# Editing a nanobody against a PTS transporter subunit

The target is the PTS lactose/cellobiose transporter subunit IIA from Bombilactobacillus bombi.

Target sequence: MNDKLVSIAMNIILHAGDARKLISEAGDNIANLQLNKAEKKLQSAHESILLAHKAQTNLLQKEANGENIPYSILFNHAQDTLMATTTEFNCTKQLIKLVKTFIKNKQEEDIK

Starting nanobody, numbered sequentially: EVQLVESGGGLVQAGGSLRLSCVASGILFNLDLNAWYRQPPGNERDWVATIFKGITFLADSVKGRFTVSRDNAKNTLYLQMNSLEPEDTATYYCWDFEESIWGQGTLVTVSS

The two are predicted to dock like this:
Amino acid sequence: MNDKLVSIAMNIILHAGDARKLISEAGDNIANLQLNKAEKKLQSAHESILLAHKAQTNLLQKEANGENIPYSILFNHAQDTLMATTTEFNCTKQLIKLVKTFIKNKQEEDIK
Amino acid sequence: EVQLVESGGGLVQAGGSLRLSCVASGILFNLDLNAWYRQPPGNERDWVATIFKGITFLADSVKGRFTVSRDNAKNTLYLQMNSLEPEDTATYYCWDFEESIWGQGTLVTVSS
């Protein structure tokens, strides 16, 4: 496998991994009701996801230009990692919305 | 707590050999994907080698000179470095996919 192609796969894996760690930390922030910290962590995670997508686009552009991009389990793993991380990101965003709704409803109930 | 601790670095003359070790602690389970990176003085971290499900990948700059392996009984990742060149001078880092963590690094200096 071409060294540059393997390096691109490792960049996808690394950037997706960095995002996954930040998403996990955002989850910890949510559990402690530190929603502003969680949102900042998700913003940082999104930036890492974008870096992984840029590396993935580089591979797609090479294939579109007629280069033979060999299939490998490492590339599969890189793409699987990126998709799983993106799903975790989106789920964590929805979790923040849910917790905000619970906090708002609880505050309204306590005022009564 | 999961930690990665690299060791085995040092000063060596060009043409010499070193064997780096990375011991994982806090987990006693199988490492699916592990990698070695290096950071030359004043430069970015560069990918060196990956082991994934017993399959190894090496950067072109180290092919034929470096070998990556893992000993599950010792929970240790290895980088065997042969025919060292001054360009190999760097801090070498171990990386684990499952925990998305880095070790502290071990310095390798190759003198001419």

All structures and binding changes here are computed predictions, not measurements.

## 1. L31G/D32G

The nanobody's Leu31 and Asp32, in CDR1, make no steady target contact. Would L31G/D32G be expected to raise or lower binding relative to the starting design?

Raise it, most likely, and this becomes the working design. Neither glycine gains a contact, and the nanobody's Phe52 loses one with target Leu74, so contacts do not explain the gain. Glycine's flexibility may help the loop settle, but neither edit can be credited alone.

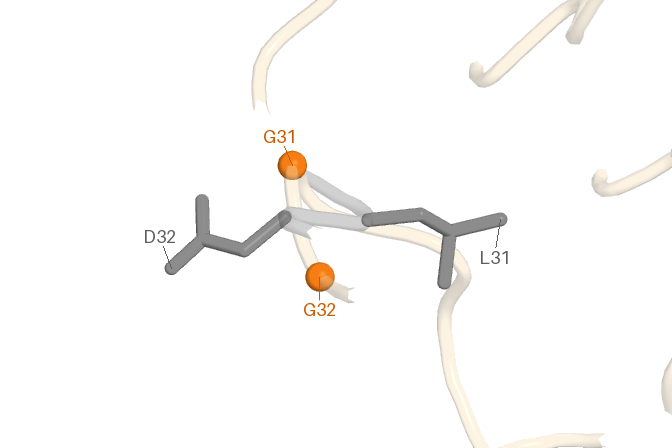
L31G/D32G, with old side chains gray and new ones orange; target residues, blue in close-ups, are too distant to appear. These views use one predicted model apiece and draw its polar contacts as dashes; the text goes by what most predictions agree on, which may be fewer bonds.

## 2. T50V/S100Y

In CDR2, Thr50 packs against target Met10. In CDR3, Ser100 hydrogen-bonds to target Asp18 and the Gly17 backbone, and meets target Lys21 through packing and a backbone hydrogen bond. Is T50V/S100Y predicted to be favourable or unfavourable?

Unfavourable, so both edits are dropped. Val50 adds target Leu74 to its contacts. Tyr100 lies against target Leu14, Gly17 and Asp18, retaining only the Asp18 hydrogen bond, while the nanobody's Phe97 loses hold of target Arg20. The bulky ring may displace CDR3, though the valine could also be responsible.

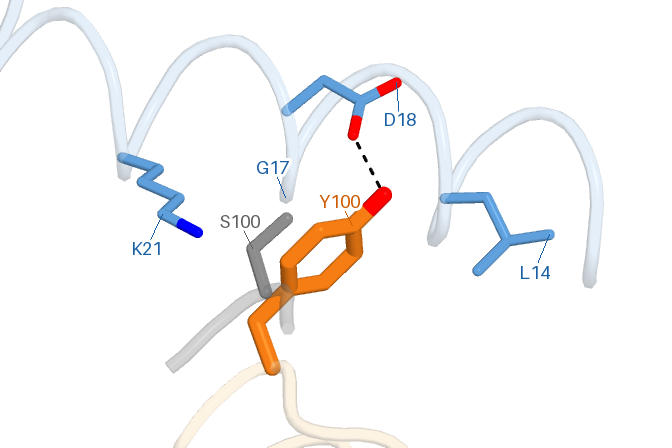
S100Y beside target Leu14, Gly17, Asp18 and Lys21.

## 3. F52G

Phe52, in CDR2, rests against target His77. If F52G is introduced, is binding predicted to drop?

Yes, it is, and Phe52 stays. Glycine makes no steady contact, so the likely cost is the loss of aromatic packing against the histidine.

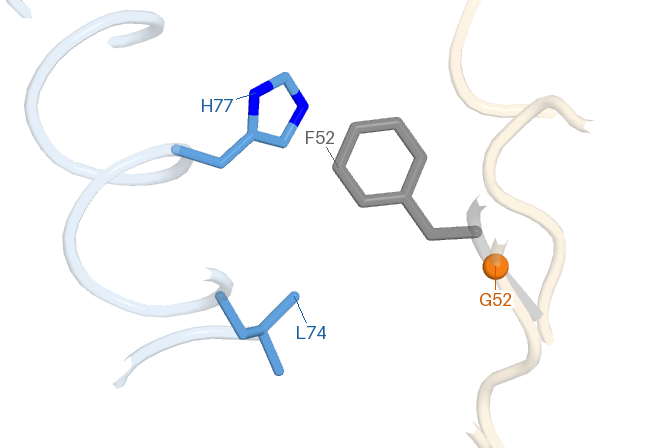
F52G near target Leu74 and His77.

## 4. L58V

Leu58, in CDR2, only grazes target Asp3. Is the L58V variant expected to bind more or less tightly than the working design?

About equally tightly in the prediction, and the edit is not kept. Valine grazes the same residue, suggesting little depends on this side chain.

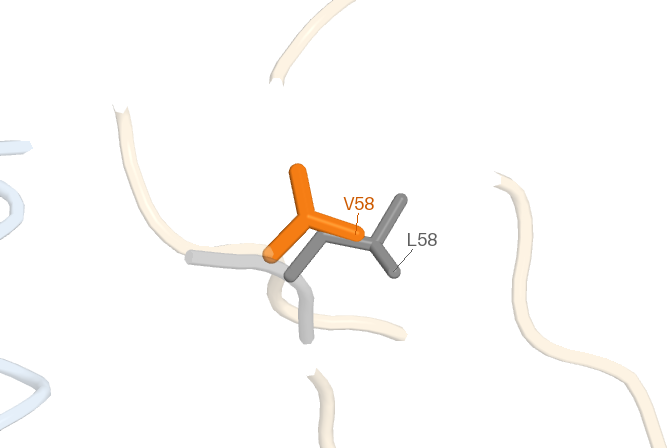
L58V, with no target residue close enough to draw.

## 5. F97E

Phe97, in CDR3, packs against target Ile13, Arg20 and Thr81, with a backbone hydrogen bond to that arginine. Would F97E improve predicted binding?

Yes, and it joins the working design. Glu97 keeps the contact with target Ile13, and both packs against and hydrogen-bonds to target His77. Its other contacts go, as does a backbone hydrogen bond from the nanobody's Glu98 to target Arg20. A carboxylate suits histidine, and that pairing plausibly outweighs the losses.

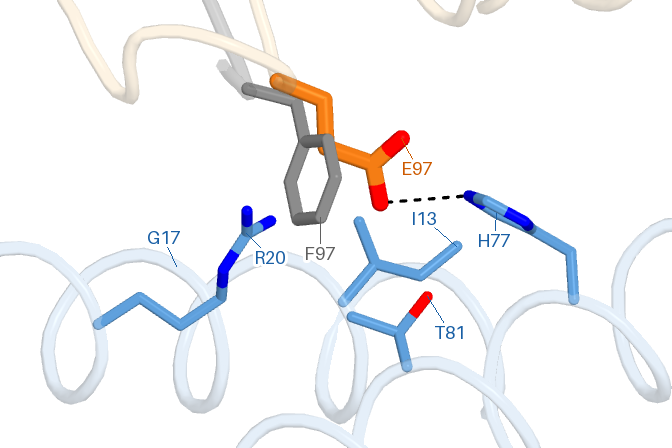
F97E among target Ile13, Gly17, Arg20, His77 and Thr81.

## 6. I55E

Ile55, in CDR2, just brushes target Ile73. What does I55E do to predicted affinity?

It raises it, and the edit is carried forward. Glu55 packs against target Ile73, perhaps through the nonpolar stem of its longer side chain. No partner for its charge appears, so the contacts offer only a weak explanation.

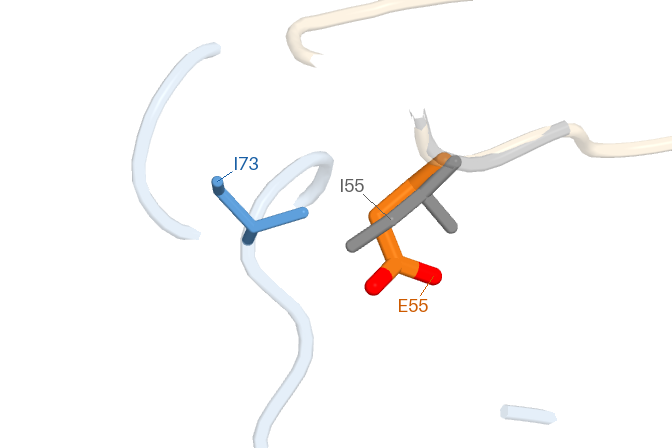
I55E beside target Ile73.

## 7. K53R

Lys53, in CDR2, lightly touches target Ile73. Would K53R be expected to raise or lower binding?

Neither, most likely, so Lys53 remains. Arginine preserves both the positive charge and the glancing contact, and finds no new partner.

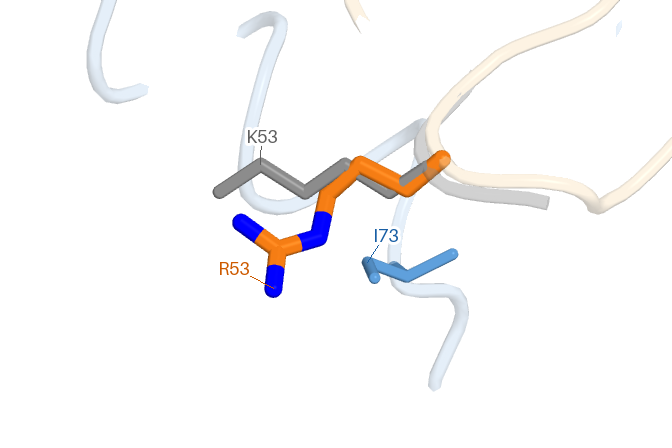
K53R beside target Ile73.

## 8. F29L

Phe29, in CDR1, has no lasting target contact. Is F29L predicted to be favourable or unfavourable?

It looks neutral and is set aside. Leucine also stays clear of the target. The nanobody's Glu55 loses its packing on target Ile73 without evident cost, which casts doubt on that contact as the reason for the gain in step 6.

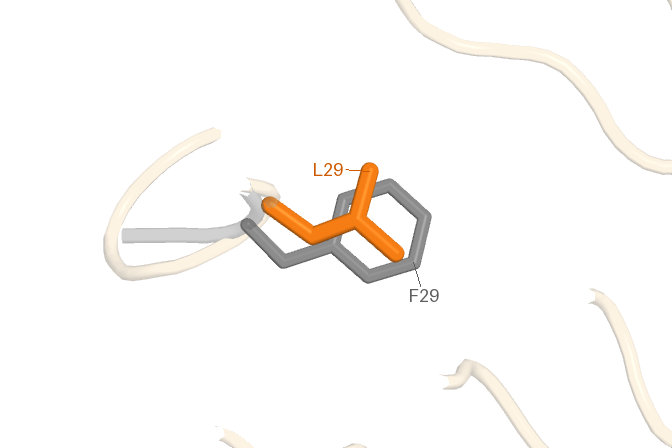
F29L, with no target residue within drawing range.

## 9. L58Y

Leu58 again starts from its faint contact with target Asp3. With L58Y, is binding predicted to drop?

No, it is predicted to stay level, and leucine is retained. Tyrosine reaches the target no better. With smaller and larger replacements both neutral, this position seems peripheral.

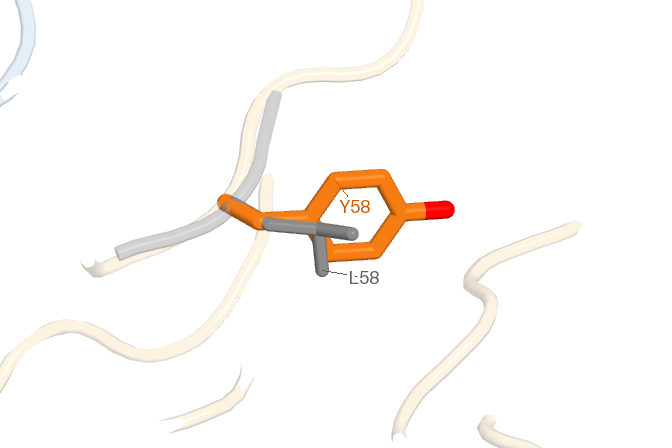
L58Y, with no target residue near enough to show.

## 10. N30K

Asn30, in CDR1, makes no steady target contact. Should the N30K variant bind more or less tightly than the working design?

Its predicted binding is about the same, so Asn30 stays. Lysine makes no contact either, presumably leaving the added charge nothing to act on.

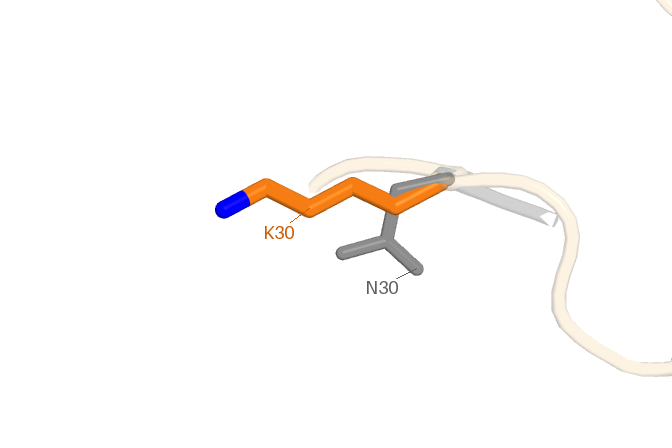
N30K, with no target residue close enough to draw.

## 11. S100A

In the current working design, Ser100 packs against target Gly17 and Lys21 and hydrogen-bonds to that glycine's backbone. Would S100A improve predicted binding?

No, it is a sideways move and is not adopted. Alanine keeps both packing contacts without the hydrogen bond. Together with step 2, this suggests that small size matters more here than the hydroxyl.

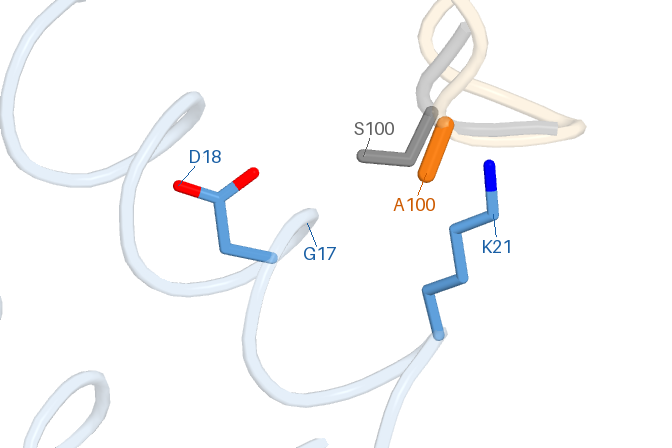
S100A beside target Gly17, Asp18 and Lys21.

## 12. F57Y

Phe57, in CDR2, lies against target Val6 and Leu74. What does F57Y do to predicted affinity?

It leaves it essentially unchanged, and Phe57 remains. Tyrosine meets the same two residues. The ring probably does the work on this hydrophobic patch, with the hydroxyl adding no hydrogen bond.

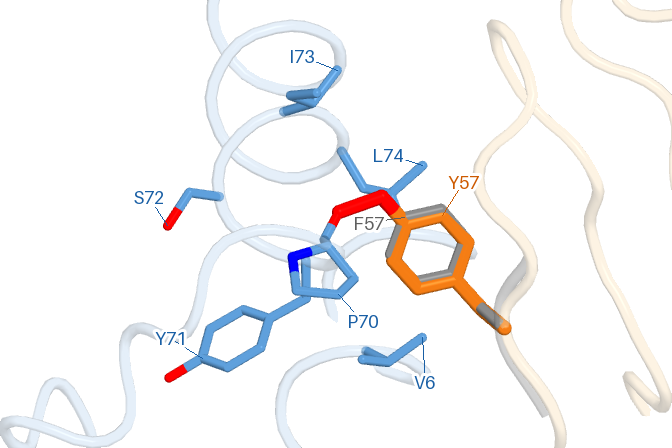
F57Y near target Val6, Leu74 and the Pro70 to Ile73 stretch.

## 13. I101Y

Ile101, in CDR3, skims target Lys21. Would I101Y be expected to raise or lower binding?

Probably neither, and the working design stands. Tyrosine has no steady target contact, so the original touch seems dispensable.

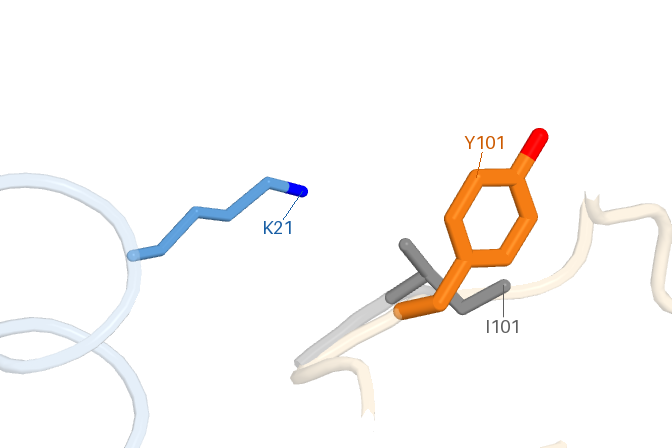
I101Y near target Lys21.

## 14. I101V

Ile101 still has only its light contact with target Lys21. Is I101V predicted to be favourable or unfavourable?

It appears neutral and is not kept. Valine retains the light touch, while the nanobody's Glu55 again loses its packing on target Ile73. Position 101 seems too marginal for size to matter much.

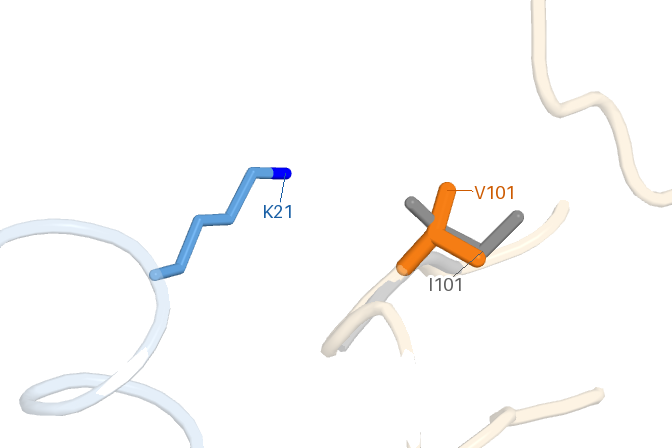
I101V near target Lys21.

## 15. F29L/N34Q

Neither Phe29 nor Asn34, both in CDR1, steadily touches the target. With F29L/N34Q, is binding predicted to drop?

No, it is predicted to hold level, and the pair is left out. Neither replacement reaches the target, which likely explains the indifference. The nanobody's Glu55 once more slips off target Ile73.

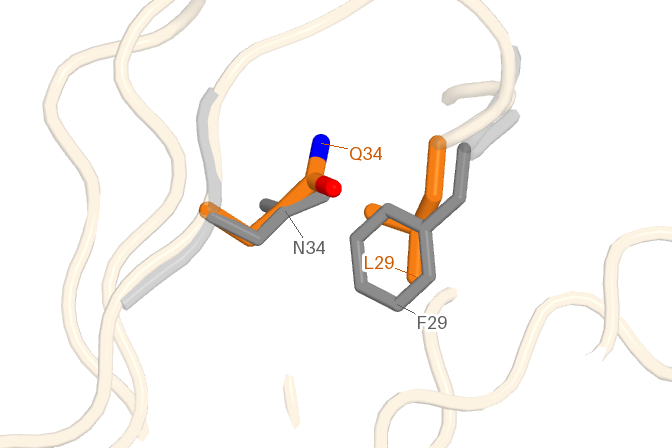
F29L/N34Q, with no target residue within drawing range.

## 16. L28S/N30K

Leu28 and Asn30, in CDR1, both lack steady target contacts. Is the L28S/N30K variant expected to bind more or less tightly?

About equally, by prediction, so neither edit is kept. Both new residues stay off the target. Elsewhere, the nanobody's Tyr37 gains target Met10, its Glu55 loses target Ile73, and its Lys63 loses a salt bridge with target Asp3. These shifts may be minor or may cancel out.

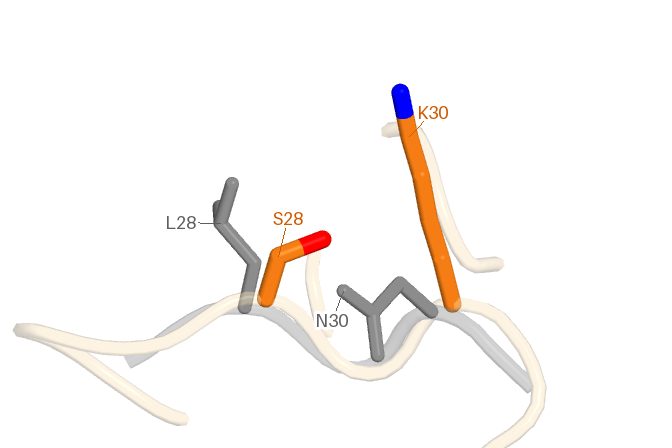
L28S/N30K, with no target residue near enough to show.

## 17. F52Y/E55V

In CDR2, Phe52 now packs against target Ile73 and His77, and Glu55 against the same isoleucine. Would F52Y/E55V improve predicted binding?

No, it is a predicted setback, and both edits are dropped. Tyr52 keeps its packing on target His77 and adds a hydrogen bond to it, but loses target Ile73, which Val55 only grazes. The nanobody's Lys63 also loses its salt bridge. Looser packing around the isoleucine or removal of the helpful glutamate could be responsible, but the edits cannot be separated.

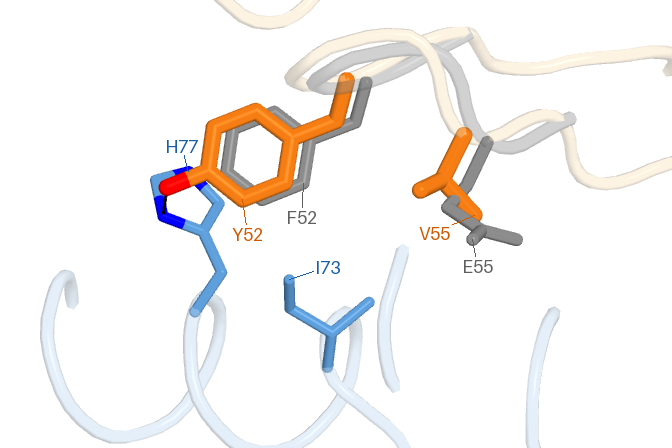
F52Y/E55V beside target Ile73 and His77.

## What the predictions favor

The best design carries L31G/D32G/I55E/F97E. Its predicted binding is far better than the starting design's, and its modelled interface is moderately confident.

Final nanobody: EVQLVESGGGLVQAGGSLRLSCVASGILFNGGLNAWYRQPPGNERDWVATIFKGETFLADSVKGRFTVSRDNAKNTLYLQMNSLEPEDTATYYCWDEEESIWGQGTLVTVSS

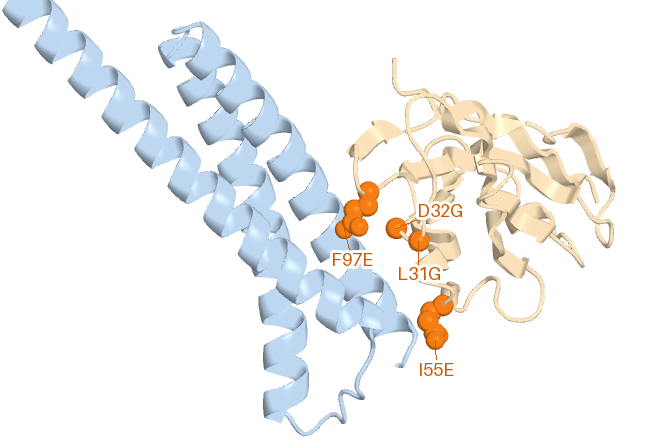
The final complex, with the target pale blue, the nanobody pale orange and the changed side chains as orange spheres.

The modelled interface centres on a hydrophobic helical face of the target. The nanobody's Trp47 and Thr50 cover target Met10, its Leu33 and Trp95 meet target Ile13, and its Tyr37, Trp95 and Trp102 meet target Leu14. Most of these positions are untested, but their largely aromatic side chains suit that surface.

Among the edited nanobody positions, the predictions favor phenylalanine at 52 and glutamate at 97, both against target His77. They favor glutamate at 55 beside target Ile73 and the glycine pair at 31 and 32, although contacts explain these gains poorly. Either phenylalanine or tyrosine serves at 57 against target Val6 and Leu74, and either serine or alanine at 100 against target Gly17 and Lys21.

The predictions argue against removing the ring at 52, and against the pairs T50V/S100Y and F52Y/E55V. The edits tried at nanobody positions 28 to 30, 34, 53, 58 and 101, which touch the target faintly or not at all, offer no predicted gain.